User: The target is dihydrofolate reductase from Loigolactobacillus: MALKQLAYIWAEDQAHTIGLNGQLPWHLPADMHYFKTTTQDNLVIMGRRTFASFGGRPLPQRVNIVLTHQMDFKAPENVIVCHTKADVLQTAAQYPDQIPFIIGGATLYELFKQDVQLLYVTRIQTRVTGDTKMPALDWTAFQLQQQQTYLADDKNRYAYTFECYQRK

The starting minibinder is: MTEEEREQIRENVIAMFKDLGEEVDEEDIDKAFEEIAKENKSYFSGFFILAMILYVEDLKKKR

In silico complex, binder last:
Amino acid sequence: MALKQLAYIWAEDQAHTIGLNGQLPWHLPADMHYFKTTTQDNLVIMGRRTFASFGGRPLPQRVNIVLTHQMDFKAPENVIVCHTKADVLQTAAQYPDQIPFIIGGATLYELFKQDVQLLYVTRIQTRVTGDTKMPALDWTAFQLQQQQTYLADDKNRYAYTFECYQRK
Amino acid sequence: MTEEEREQIRENVIAMFKDLGEEVDEEDIDKAFEEIAKENKSYFSGFFILAMILYVEDLKKKR
């Protein structure tokens, strides 16, 4: 089943770094706010390790889906557990008025890269030390729809650009 | 989670709301800890801080 609105949301540095030791390697309040407003009232889809990184509880005001091949995974009451890519796509199709956002980790970004239709990427103008990178995407398959660049300020140490792409 | 780790997370949450120009109630932070740290996990993850912020914001909206 193909979802017309399956989306990725992530932030990366100039070397495509997305994490270090399970943490974001930067402090950018504007990007956290962007994540909040963009995903609110929609679906968020994540792997088990990313779910654990949020404290093992669902993110409020969102439909939470955790994809894991651990069949004995115990999740809180308001978390939908899926065990296959097909389960995720079928479940997301039950919410046709909401955008299903893949929010990580890297394994999920790799798994859905042929299915994703919308890319919400924050480009952070720095190079940080990190241990996790965003998997390669075929950017020629996507058309830039919107971008907005902001300079560094007293609360956001680096300049950043919010970009939205749509699959051609 | 140690008390030191908990205090560092609290400080990061407070700083984030301050950076956004928003007020934060310490009781909402305590309630968020009770909700999302029930399993006694030790984290200094940016993702956990983001989760705390989202929970505190949700609690603010409900008041």

Where does it sit?

Model: Every structure and outcome here comes from prediction, with nothing measured experimentally. Binder helix 3 lays F47, L50 and L54 along a hydrophobic surface that includes target L24, M32, F35, F54 and L59. The preceding loop meets target Q23, helix 1 lies near target P29 and H33, and helix 2 faces target R57.

User: What does I53Y do to the binder?

Model: Predicted binding is essentially unchanged, so the start remains the running best. In helix 3, isoleucine only grazes target M32, whereas tyrosine rests against target M32, H33 and K36. The added contact brings no evident benefit.

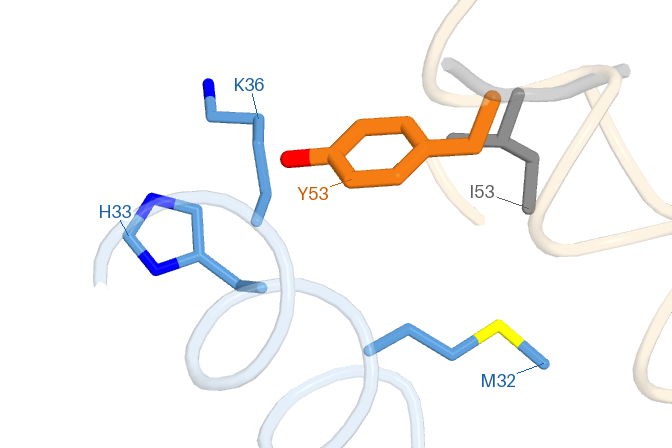
I53Y beside target M32, H33 and K36, with the old side chain gray, the new one orange and target residues blue. Only one of the repeated predictions is pictured each time, with dashes for its possible hydrogen bonds; the discussion ignores those that don't recur across predictions.

User: What about M16S, F48Y, A51Y and Y55F?

Model: Computed binding goes down sharply, and the variant cannot be placed reliably. Originally, M16 touches target H27, P29 and M32, A51 meets target F54, and F48 and Y55 hydrogen-bond to the target backbone. Tyrosine may crowd alanine's space, but no edit is tested alone.

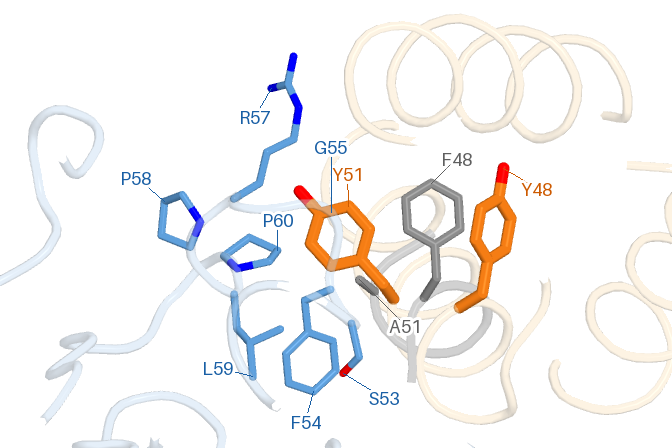
A51Y and F48Y near target S53, F54, G55 and P58.

User: And I53H with L54M?

Model: This variant is inferior by the score. In the running best, L54 nestles among target K36, L59, P60 and R62, while I53 makes little contact. Disturbing that leucine may be the cost, though the new placement is too uncertain to tell.

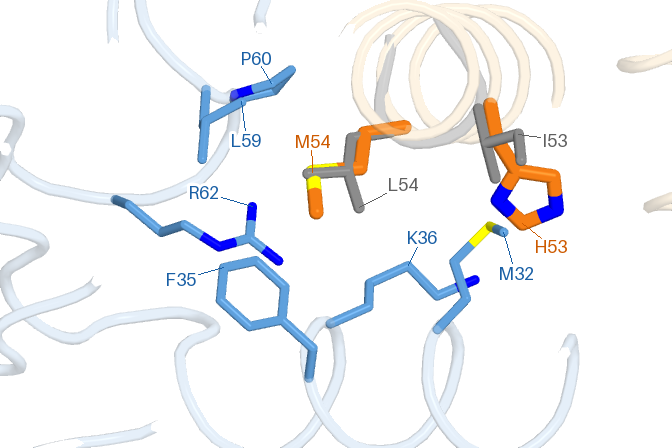
L54M and I53H near target M32, K36, L59, P60 and R62.

User: How does S45G fare?

Model: Predicted binding is improved, making this the running best. The loop serine rests against target Q23, whereas glycine forms a backbone hydrogen bond to it. Binder Y43, G46 and F47 gain such bonds too, while F44 loses its own. Glycine's flexibility plausibly lets the loop settle around the glutamine. A like-charge approach between binder K38 and target R57 also disappears.

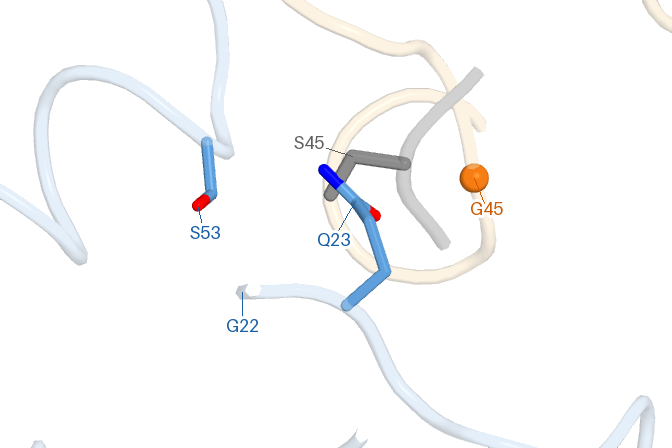
S45G beside target G22, Q23 and S53.

User: What happens with E35I?

Model: Computed binding goes up, and the edit is kept. Helix 2 trades a salt bridge with target R57 for a glancing touch, while binder Y55 gains contact with target P58 and binder Y43 loses its bond to target Q23. These contacts do not clearly explain the gain.

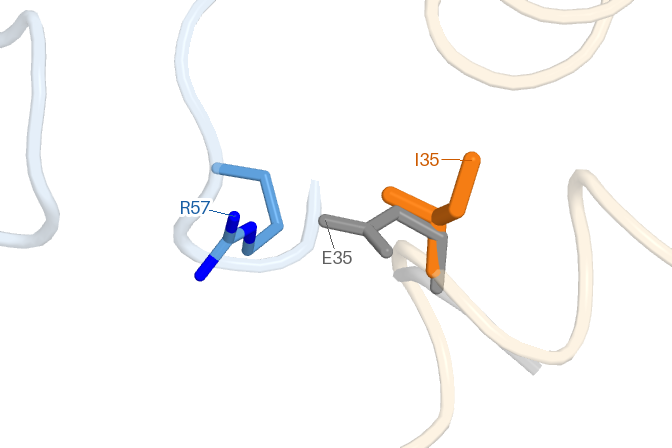
E35I beside target R57.

User: And Y55P with K61E?

Model: Predicted binding is greatly reduced, with no dependable placement. Y55 lies against target R57, P58 and P60 and hydrogen-bonds to the P58 backbone, whereas K61 hardly reaches target Q40. Proline removes the ring and may distort helix 3, making it the likelier cause.

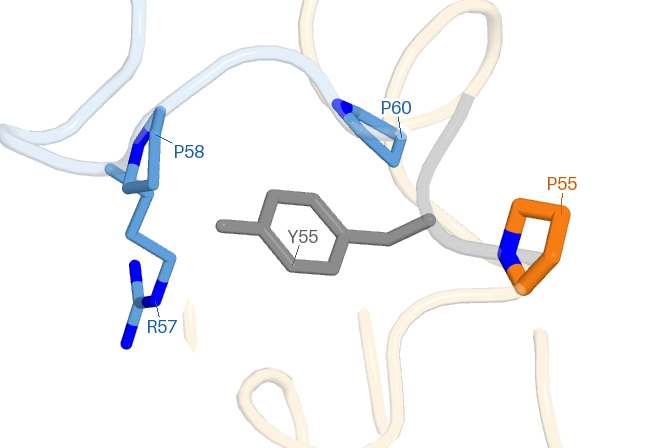
Y55P beside target R57, P58 and P60.

User: What do D25E and L50I do?

Model: The pair is superior by the score, and both carry forward. Loop position 25 has no lasting target contact either way, and position 50 in helix 3 keeps target M32, F35 and F54. Isoleucine's branching may fit better, but neither edit can be credited alone.

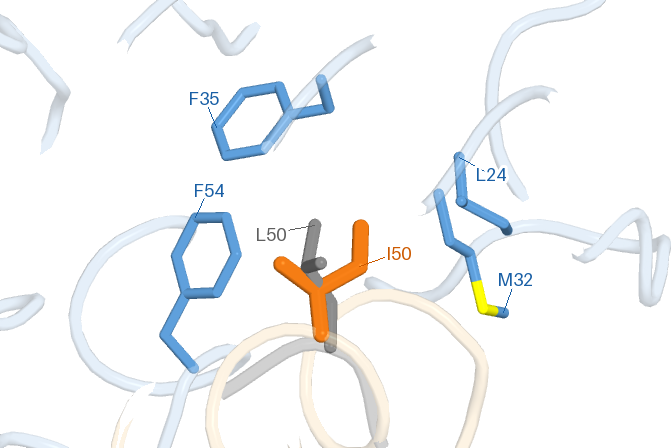
L50I among target L24, M32, F35 and F54.

User: How about N40Y and F47P?

Model: Computed binding goes down. The loop tyrosine adds contact with target A52 and G55. Proline, early in helix 3, keeps most of phenylalanine's neighbours but loses target G22 and the backbone bond to target Q23, consistent with its missing amide hydrogen. Either edit could be responsible.

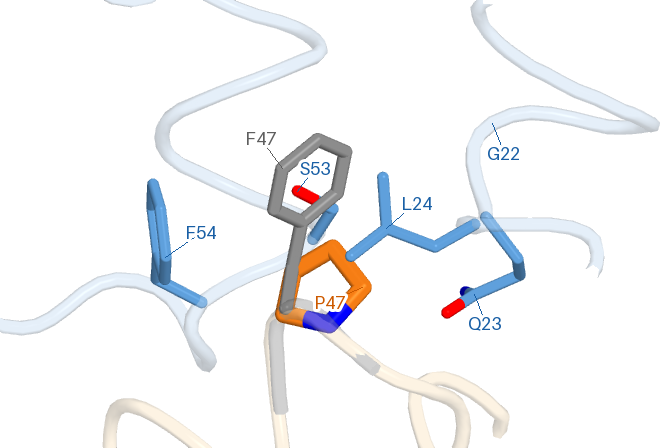
F47P among target G22, Q23, L24, S53 and F54.

User: What about M16L, L20M, F44L and G46F?

Model: That variant is far inferior by the score. F46 reaches target L24, M32 and F35, but binder F47 loses target G22 and binder F48 loses its backbone bond to target S53. In helix 1, L16 retains only target P29 and M20 keeps target H33; L44 loses a faint contact. Bulk at 46 may displace the start of helix 3.

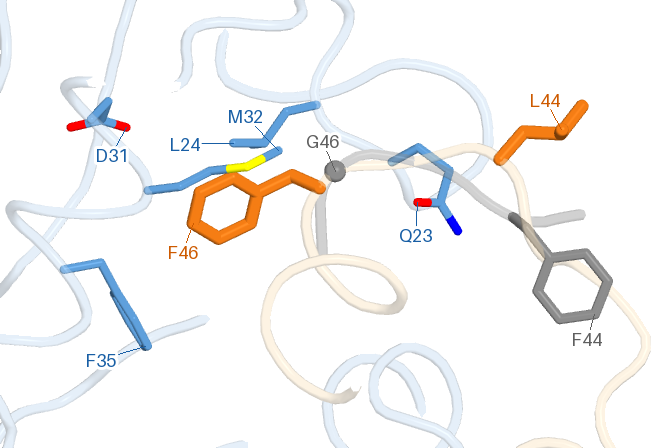
G46F and F44L near target Q23, L24, M32 and F35.

User: And L20F, Y43Q, F47A and K61P?

Model: Predicted binding is strongly reduced, and the binder shifts. Alanine at 47 keeps target S53 and F54 but gives up target G22, Q23 and L24. Positions 20 and 43 retain only faint contacts, and P61 loses the hydrogen bond to target Q61. Removing the F47 ring probably contributes.

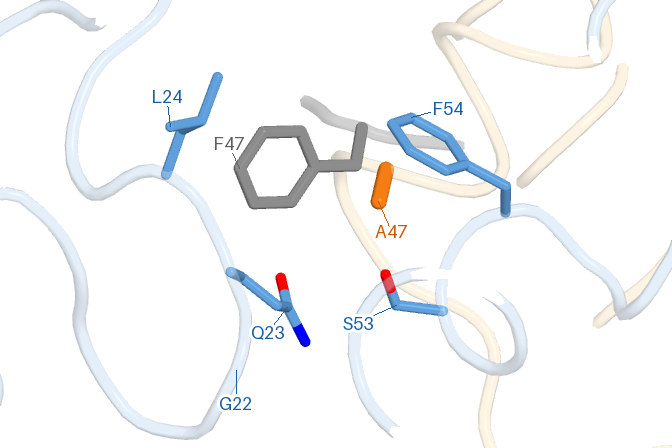
F47A among target G22, Q23, L24, S53 and F54.

User: What does N40Y do alone?

Model: It is inferior by the score. Tyrosine touches target A52 where asparagine has no stable contact, so the contacts leave the loss unexplained. The earlier paired result therefore cannot be pinned on F47P.

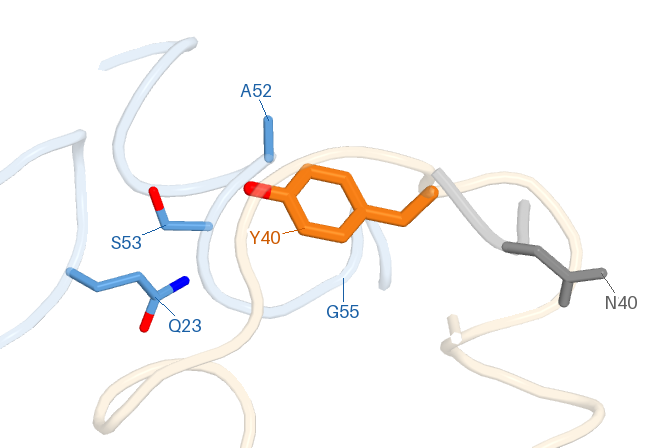
N40Y near target Q23, A52, S53 and G55, with the old binder overlaid on the new pose.

User: And K61R?

Model: Predicted binding is about unchanged, so lysine stays. Late in helix 3, its hydrogen bond to target Q61 gives way to light contact with target Q40 and Q61, suggesting that bond matters little.

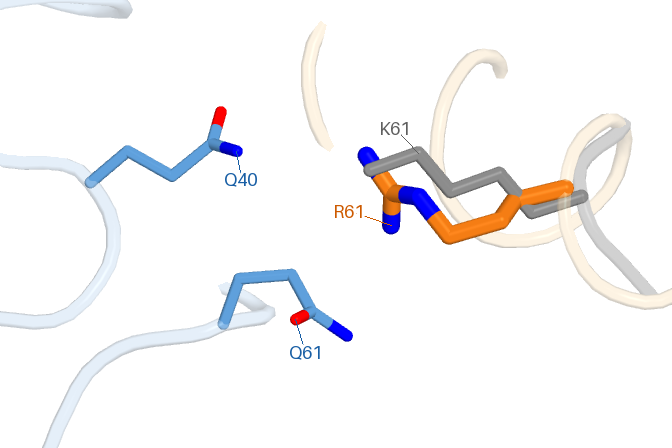
K61R beside target Q40 and Q61.

User: How does I50F fare?

Model: Computed binding goes down steeply. Both side chains meet target M32, F35 and F54, but binder N12 and M16 lose target H27 and H33, respectively. The larger ring may push helix 1 out of position.

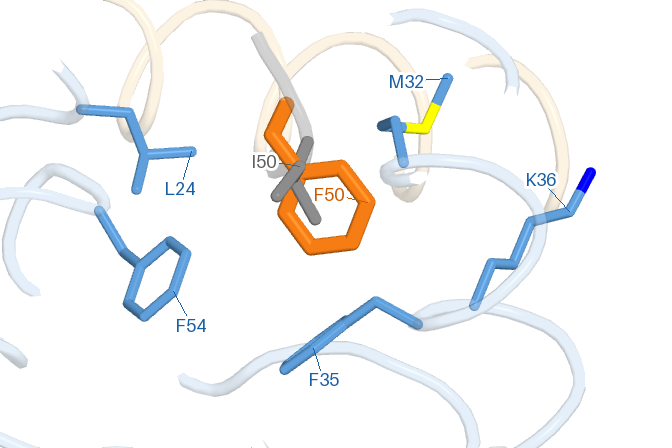
I50F among target L24, M32, F35, K36 and F54.

User: What about A15K with G45A?

Model: The variant is far inferior by the score. Alanine loses glycine's backbone bond to target Q23. K15 newly touches target H27, and helix 1 exchanges contacts, with D19 bonding to that histidine and losing its salt bridge to target K155. The loop may need glycine, though A15K could share the blame.

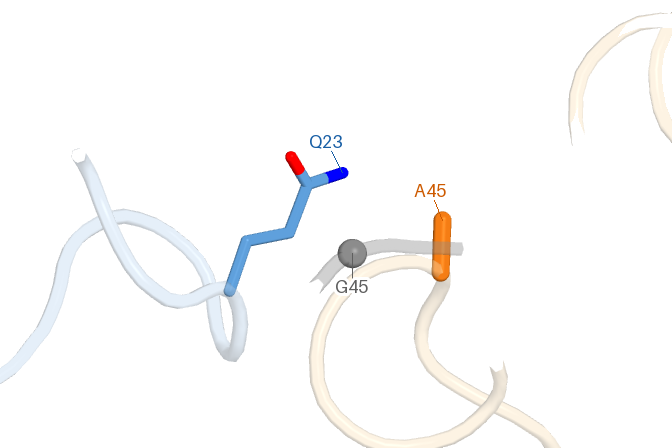
G45A beside target Q23.

User: And M16L, L20M, Y43T and Y55W?

Model: Predicted binding is improved, and all four join the running best. L16 and M20 preserve the helix 1 contacts. T43 gives up target N21 but gains a backbone bond to target Q23. W55 keeps target R57, P60 and the hydrogen bond to the P58 backbone, which its indole can donate. Binder I35 and I36 also gain packing against target R57 and G55, respectively. The gain belongs to the combination.

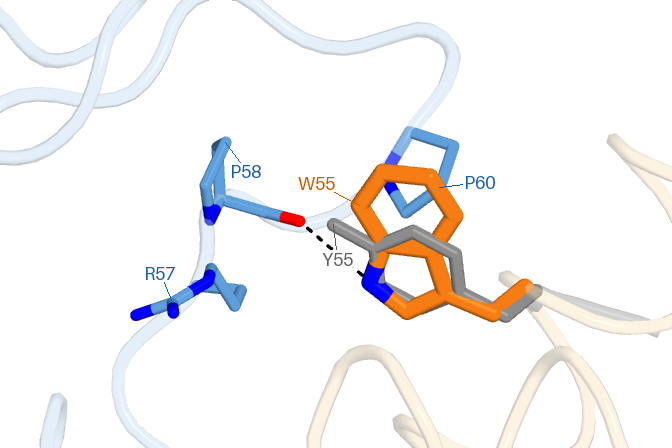
Y55W beside target R57, P58 and P60.

User: What does I50F do in this background?

Model: Predicted binding is again greatly reduced. Position 50 keeps its neighbours, but helix 1 loses the contacts of N12 with target H27 and L16 with target H33, plus D19's salt bridge to target K155. New contacts, including a salt bridge from binder E22 to target K36, do not compensate. The ring again seems too large.

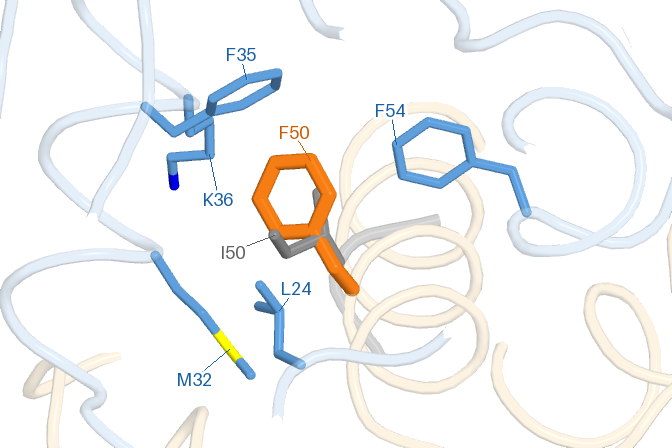
I50F near target L24, M32, F35, K36 and F54.

User: Which design is best overall?

Model: The one carrying M16L, L20M, D25E, E35I, Y43T, S45G, L50I and Y55W is far superior to the start by the score, with a confidently predicted interface.

Its sequence is: MTEEEREQIRENVIALFKDMGEEVEEEDIDKAFEIIAKENKSTFGGFFIIAMILWVEDLKKKR

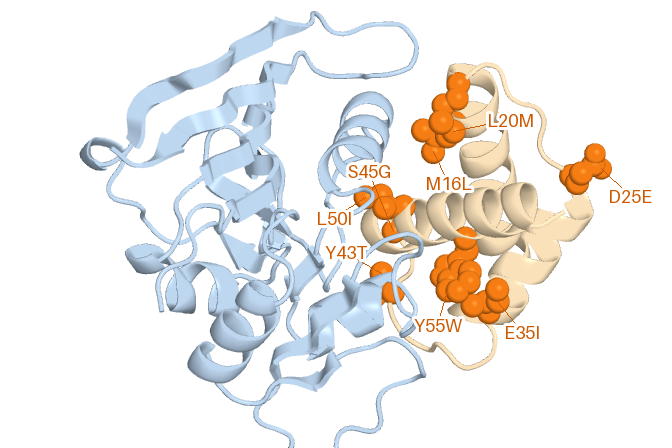
The final complex, with the target pale blue, the binder pale orange and side chains that differ from the start as orange spheres.

User: What does this target want from a binder?

Model: The predictions favor a closely fitted hydrophobic face on helix 3: phenylalanine at 47 against target L24 and F54, a medium aliphatic residue at 50 against target M32 and F35, and leucine at 54 by target L59. They favor glycine at 45, where the backbone bonds to target Q23, and isoleucine over glutamate at 35. The best design also has an aromatic hydrogen-bond donor at 55 for target P58, and leucine and methionine on helix 1 near target H33.

Avoid phenylalanine at 50 and tyrosine at 40. Combined edits also caution, less firmly, against bulk at 46 or 51, alanine at 45 or 47, and proline at 55.